The starting design is an 84-residue helical minibinder directed at an HTH marR-type domain-containing protein. All structures and effects described here are predicted, and none rests on a binding measurement.

Target sequence: MSTSAEQSPSYWYVDDDARSTSVMEAMRSYRAAEVAMRRRTQQSMDMGENELLVLRFLARARLRQEDVTPVTVSRYLGITSASTTALLDRLEKSGHITRTPNPGDRRSVLIRSSEKSDDEVRHTLSAMHERMMAVVREMDEDQRDTVIRFLDAMRVAVDHIDA

Starting binder: SIKKLENMQTDLWIEMYFFGGDDEEDKEYLEDAELEFKRFMKENGLEDDPLAKKLLKAIKKARKDPSNIAEVAVAFEELIKQLQ

Here is the predicted structure of the unmutated complex.
Amino acid sequence: MSTSAEQSPSYWYVDDDARSTSVMEAMRSYRAAEVAMRRRTQQSMDMGENELLVLRFLARARLRQEDVTPVTVSRYLGITSASTTALLDRLEKSGHITRTPNPGDRRSVLIRSSEKSDDEVRHTLSAMHERMMAVVREMDEDQRDTVIRFLDAMRVAVDHIDA
Amino acid sequence: SIKKLENMQTDLWIEMYFFGGDDEEDKEYLEDAELEFKRFMKENGLEDDPLAKKLLKAIKKARKDPSNIAEVAVAFEELIKQLQ
Repeated sequence: MSTSAEQSPSYWYVDDDARSTSVMEAMRSYRAAEVAMRRRTQQSMDMGENELLVLRFLARARLRQEDVTPVTVSRYLGITSASTTALLDRLEKSGHITRTPNPGDRRSVLIRSSEKSDDEVRHTLSAMHERMMAVVREMDEDQRDTVIRFLDAMRVAVDHIDA
Repeated sequence: SIKKLENMQTDLWIEMYFFGGDDEEDKEYLEDAELEFKRFMKENGLEDDPLAKKLLKAIKKARKDPSNIAEVAVAFEELIKQLQ
């Protein structure tokens, strides 16, 4: 029995939930596509999530003129030293990092990313952004406003869901 | 050069969309971005340029409250257009 009988008389309608379901299905479909896209990007770069996080960390450390060692990487990622060594070996083999002697501690090495690696990551991820922005640019102002208001309302609703 | 500034703009987007959404990480990134942009301003004689100063102010404002990060993106676009 529908509880919407007291709404507008023209709306003793049948399965009008199809439009609402279509919105929720579209959201689910976009999330699935985004997850799949991120997975394909990692595969095409021959890099997992940890590899990308390390390269980001190294680029930021270079900015701050701060040295990075394998211990630094292990602590940053919260992984074992064996896993760190394997990850750094893969990044060095692919040309994304270099290991050089540490003048302050000859038992350790300094890890740095290259400008070429930074450019490659930047190029790949910027192409993703450009394709997404092209979709937004095709919308008119009313369409963009409607989407923004919907996503904001959904964000607020989700934020109020306690575990 | 303008390529360096374009790289900074791209890095902002990567941090916002690919890695971002965490206020603490956004603040850490914006500290790095401020440092990098100050160096860019000095290296390119832009310390008194109104759009460069606008971008720097936007970065500093977003460091305190990352909800203002869209203003940073706009300011990047404006400065890049001026320098092209």

The binder meets a largely helical, arginine-rich surface with its first two helices. On helix 1, W13, I14, F18 and F19 lie against target residues including L52, L53, L125 and M128, while D11 and E15 form salt bridges with target R122 and R56, respectively. Helix 2 presents E25 to target R56, and D32 to target R60 and R64. This design is the first running best, and all changes are made in the binder.

## Mutant 1: Y17F+E25D

Y17 hydrogen-bonds through its backbone to target R38, and E25 pairs with target R56. Relative to the running best, Y17F+E25D is predicted to bind about the same and is not kept. F17 retains the backbone bond, which needs no hydroxyl. D25 pairs with both R56 and R60, without evident net benefit.

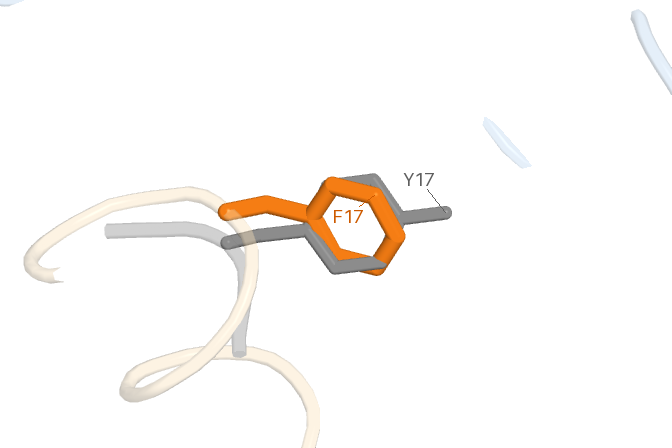
Y17F, with no target residue near enough to draw; close-ups show old side chains in gray, new ones in orange and target residues in blue. Dashes in these pictures mark polar contacts in a single prediction; some don't hold up in repeat predictions, and the text doesn't count them.

## Mutant 2: D32H

D32H removes the helix 2 carboxylate that bridges target R60 and R64. Its predicted effect on binding is unfavorable. Histidine rests against target L63 and R64 but forms neither salt bridge, and binder R39 loses its hydrogen bond to the L63 backbone. New contacts from binder E15 and E25 to R60 apparently cannot compensate.

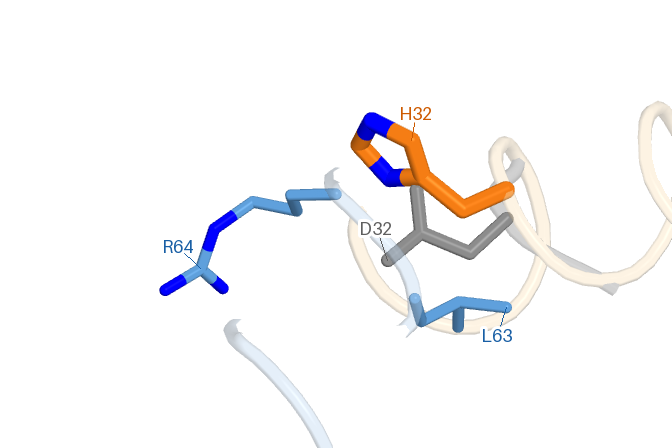
D32H beside target L63 and R64, with the old binder superposed on the new pose.

## Mutant 3: I2V

I2, at the start of helix 1, has no persistent contact with the target. I2V yields a binder modelled as roughly equivalent, so isoleucine stays. Valine also lies outside the interface, which likely explains the tolerance.

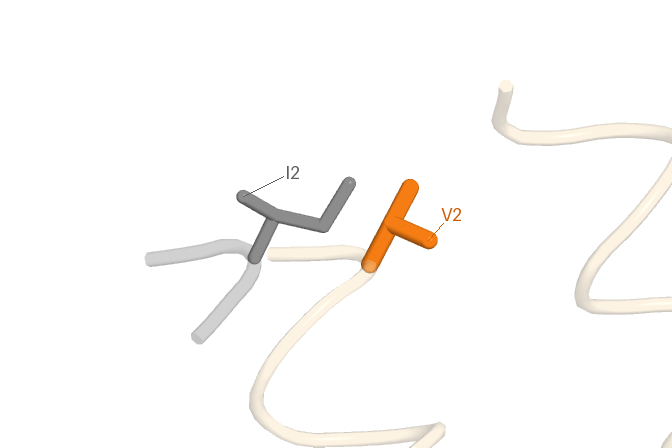
I2V, with no target residue close enough to show.

## Mutant 4: D32F

D32F puts an aromatic ring in place of the acid paired with target R60 and R64. This mutant is computed to bind more weakly than the running best. F32 touches only target L63, while binder E36 and R39 lose their hold on that leucine. Nonpolar contact seems a poor exchange for the salt bridges.

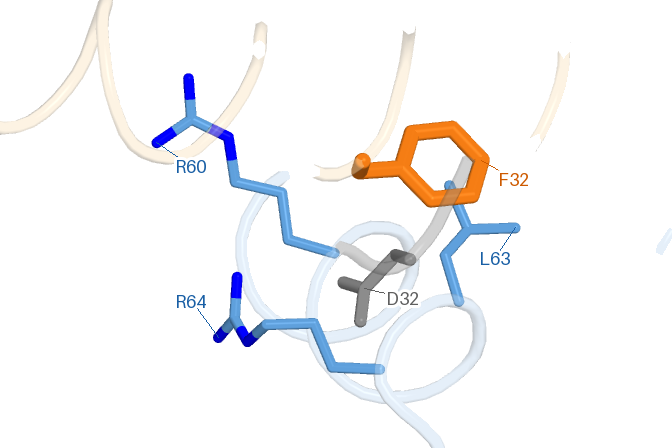
D32F with target R60, L63 and R64.

## Mutant 5: Y17Q+D32Y

These changes replace Y17, backbone-bonded to target R38, and D32, the partner of target R60 and R64. For Y17Q+D32Y, predicted binding deteriorates. Q17 only grazes R38, and Y32 leans on target L63 and R64 without salt bridges. The lost charge is a plausible cause, although the two changes cannot be separated.

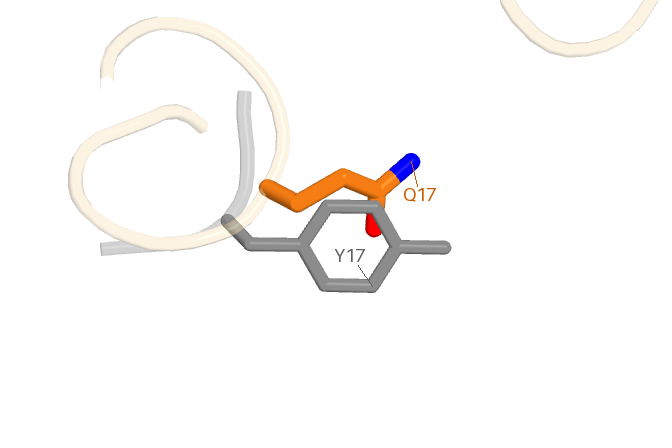
Y17Q, with no target residue within drawing range.

## Mutant 6: F19E

F19 on helix 1 nestles against target L52, L53 and R56. Relative to the running best, F19E is expected to bind worse. Glutamate gains a salt bridge with R56 but gives up both leucines, suggesting that hydrophobic contact matters more here than another charge pair.

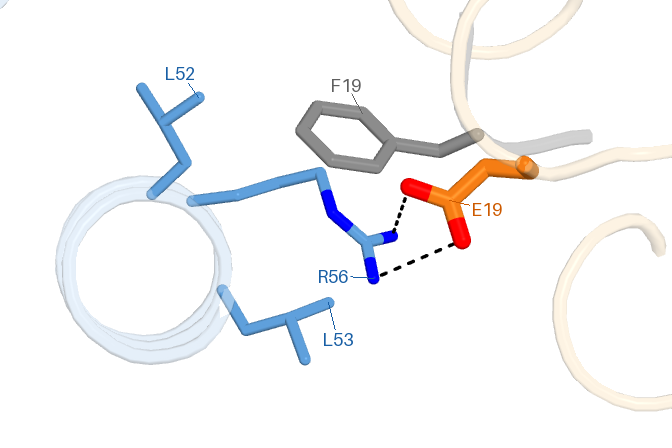
F19E with target L52, L53 and R56.

## Mutant 7: E15D

E15D shortens the helix 1 acid that pairs with target R56. The predicted effect is favorable, and this mutant becomes the running best. D15 bridges both target R56 and R60, while binder D11 and I14 now lie against R56. The shorter side chain probably holds its charge where the two arginines can share it.

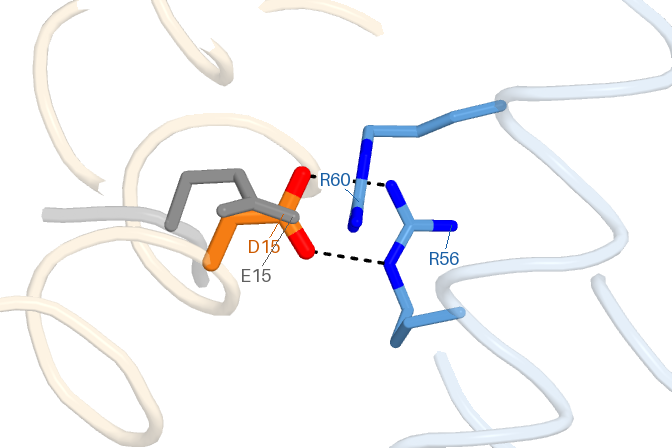
E15D with target R56 and R60.

## Mutant 8: F19Y

In the new running best, F19 contacts target L52 and L53. F19Y yields what is modelled as a looser binder. Tyrosine keeps both leucines, touches target R56 and hydrogen-bonds to the L52 backbone, but binder D15 loses its bridge to R60. Accommodating a polar group here may disturb the neighboring charge network.

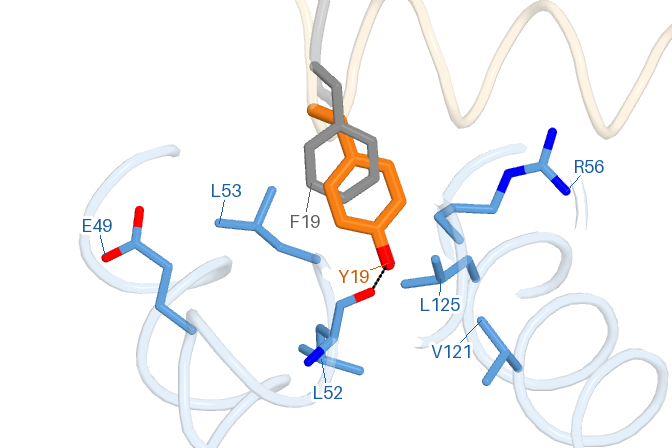
F19Y among target E49, L52, L53, R56, V121 and L125.

## Mutant 9: I14L

I14 on helix 1 sits against target R56 and L125. The I14L mutant is computed to bind about as strongly as the running best and is not adopted. Leucine keeps only L125, so the R56 contact appears dispensable at this position.

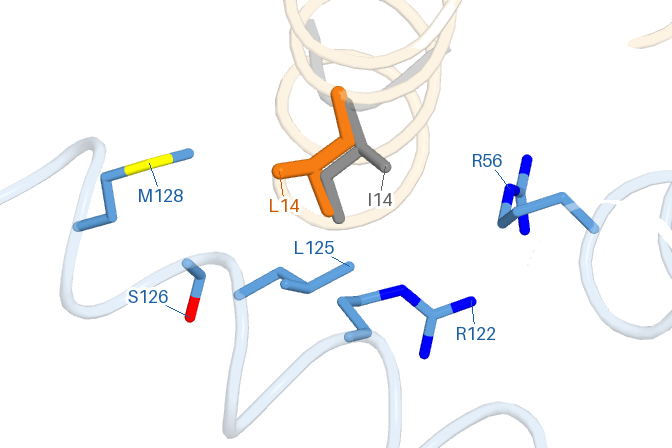
I14L with target R56, R122, L125, S126 and M128.

## Mutant 10: D32E

D32 now fits against target R60, L63 and R64 while bridging both arginines. For D32E, predicted binding weakens. The salt bridges survive, but the close packing does not. Charge alone therefore seems insufficient, and the extra methylene probably spoils the fit.

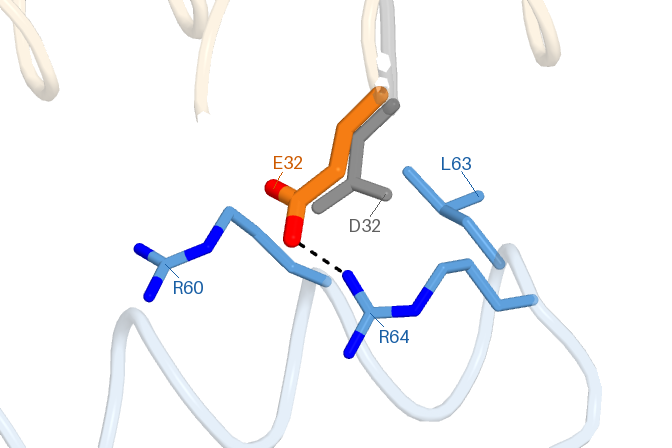
D32E with target R60, L63 and R64.

## Mutant 11: Y17F

In the running best, Y17 hydrogen-bonds to target Y30 and E34, contacts E34 and M132, and keeps its backbone bond to R38. By comparison, Y17F is predicted to bind about the same, and tyrosine stays. Phenylalanine retains the M132 contact and the backbone bond. The lost hydroxyl bonds may do little more than repay the cost of shedding water.

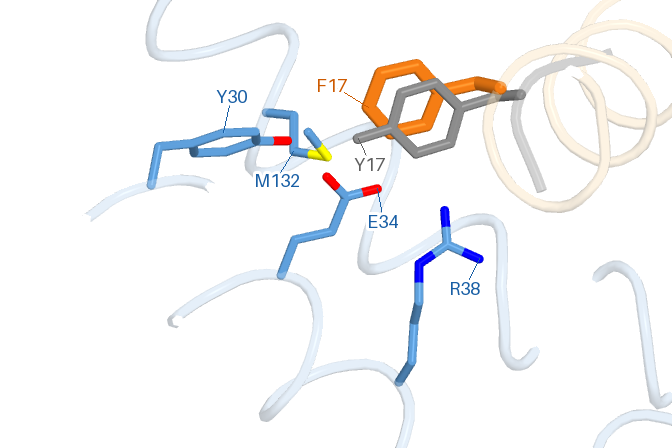
Y17F with target Y30, E34, R38 and M132.

## Mutant 12: D15S

D15S substitutes a small, neutral side chain for the acid shared by target R56 and R60. Its computed effect on binding is unfavorable. Serine offers only a hydrogen bond to R56, and binder D11 and I14 no longer rest on that arginine. Binder E28 picks up R60, but apparently cannot replace a charge at position 15.

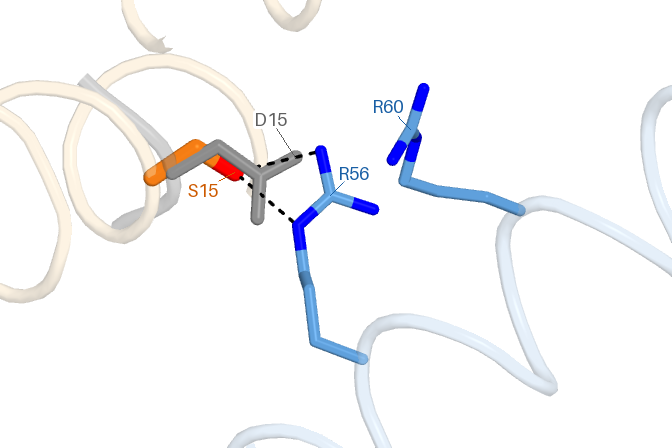
D15S with target R56 and R60.

## Mutant 13: D32Q

D32Q places a neutral amide where aspartate engages target R60, L63 and R64. The change is predicted to yield a looser binder. Glutamine touches only R64 and makes no salt bridge. As with the other substitutions here, the result suggests a need for both negative charge and short reach.

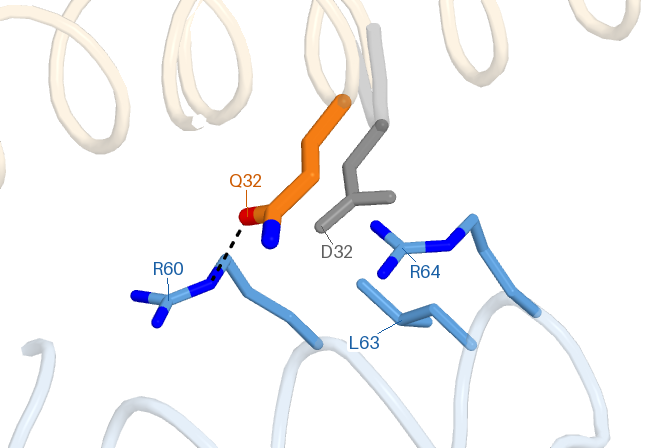
D32Q with target R60, L63 and R64.

## Mutant 14: N7E+W13H

On helix 1, N7 touches target R122, and W13 covers target H129 and M132. The N7E+W13H mutant is modelled as binding more weakly than the running best. E7 finds no lasting partner, and H13 keeps H129 but loses M132. The smaller ring, the lost R122 contact or both could be responsible.

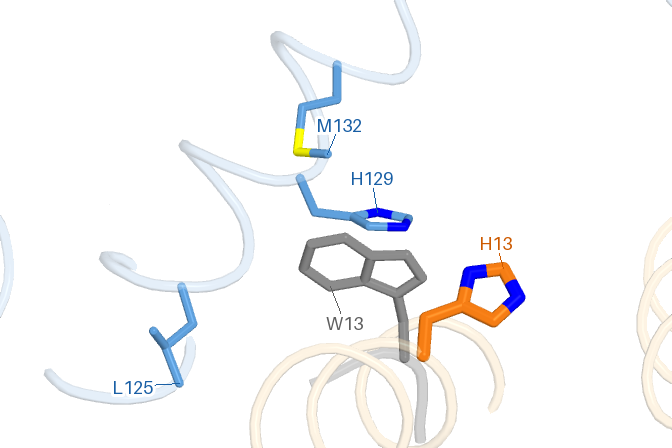
W13H with target L125, H129 and M132.

## Mutant 15: D15Y

D15Y introduces a bulky ring where aspartate bridges target R56 and R60. For this mutant, predicted binding deteriorates sharply. Tyrosine makes no stable target contact, and binder D11 and I14 lose their packing against R56. The penalty may exceed that of serine because not even a hydrogen bond to R56 remains.

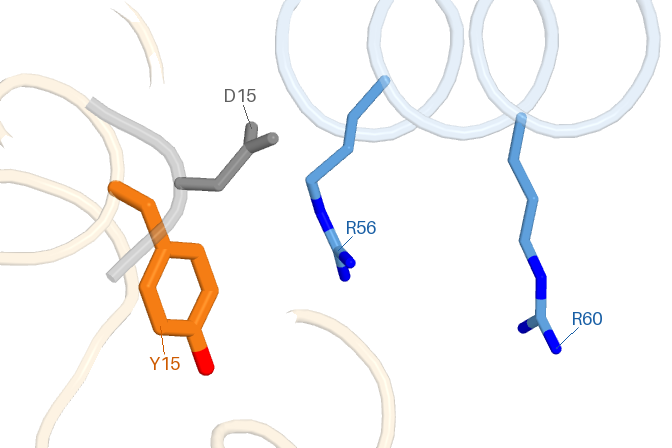
D15Y with target R56 and R60.

## Mutant 16: F18W

F18 on helix 1 lies against target R38, L125 and M128, with a backbone hydrogen bond to R38. Relative to the running best, F18W is predicted to bind better and is carried forward with E15D. Tryptophan preserves those contacts, reaches target M37, T41 and L52, and hydrogen-bonds to E49. The larger indole probably fills space that phenylalanine leaves open.

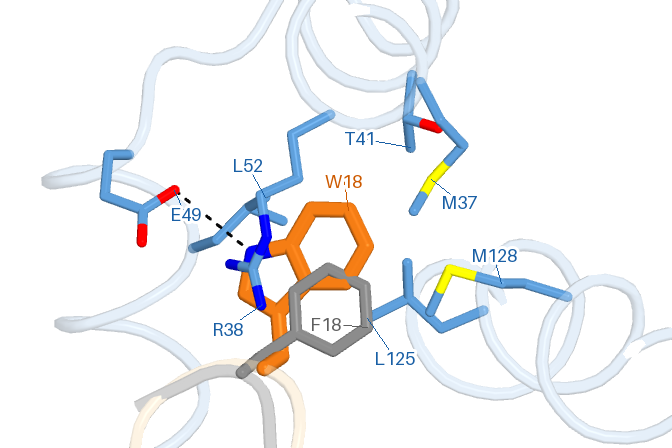
F18W among target M37, R38, T41, E49, L52, L125 and M128.

## Mutant 17: N7D

N7D adds a charge to the residue resting on target R122. Its predicted effect is essentially null, and asparagine is retained. D7 forms a salt bridge with R122 but also approaches target D119, so attraction and repulsion may cancel.

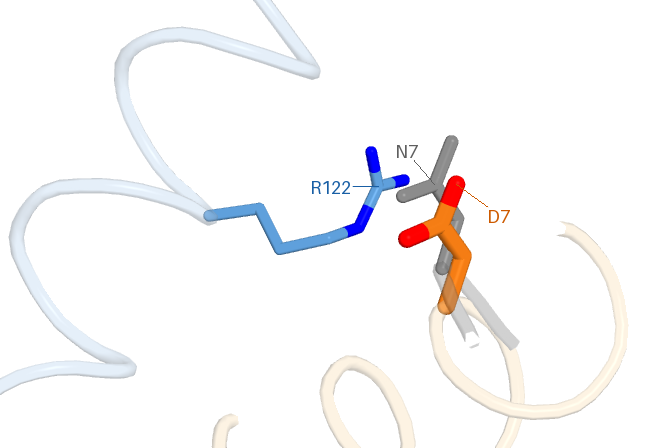
N7D with target R122.

## Mutant 18: Q9Y+T10A

On helix 1, Q9 has no consistent target partner, while T10 touches target R122 and S126. Q9Y+T10A yields a binder computed to be tighter, which becomes the running best. Y9 settles against target H129, and A10 keeps R122. Binder D11 gains a salt bridge with target R56, although W18 loses its contact with target L52. The added aromatic contact may help, but neither change is tested alone.

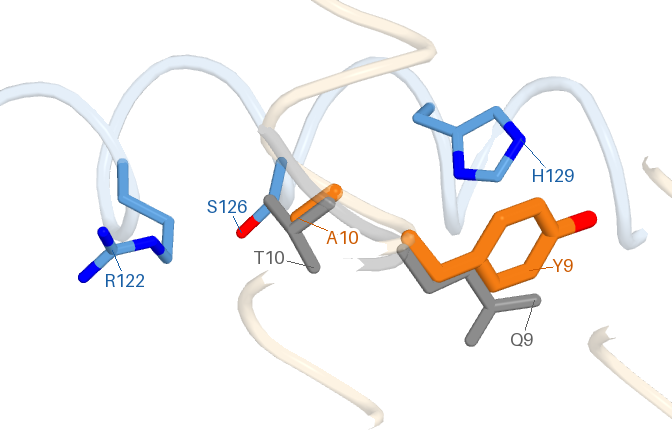
Q9Y+T10A with target R122, S126 and H129.

## The resulting design

The best design overall carries Q9Y+T10A+E15D+F18W. It is predicted to bind far better than the starting design, and its interface is modelled with confidence.

Final binder: SIKKLENMYADLWIDMYWFGGDDEEDKEYLEDAELEFKRFMKENGLEDDPLAKKLLKAIKKARKDPSNIAEVAVAFEELIKQLQ

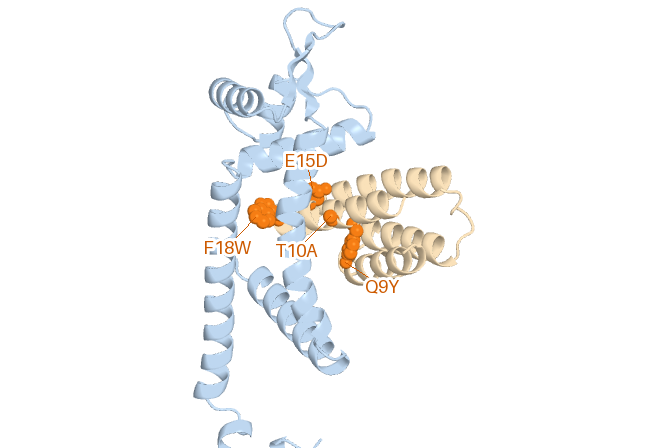
The final complex, with the target in pale blue, the binder in pale orange and the side chains changed from the start as orange spheres.

The predictions favor short acids facing the target's arginines: aspartate at binder position 15 for R56 and R60, and at position 32 for R60 and R64. They also favor a broad hydrophobic face on helix 1, with tryptophan at 18 reaching target M37, R38, T41, L125 and M128, and phenylalanine at 19 covering target L52 and L53. Near target H129 and R122, the preferred design has Y9, A10 and W13, although the evidence for these comes only from paired changes. Binder positions 2, 7, 14 and 17 tolerate the conservative changes tried.

The changes to avoid, on these predictions, are lengthening or neutralizing either of those aspartates, above all with tyrosine at 15, and placing a charge or hydroxyl at 19, where the target's leucines appear best served by a plain aromatic ring.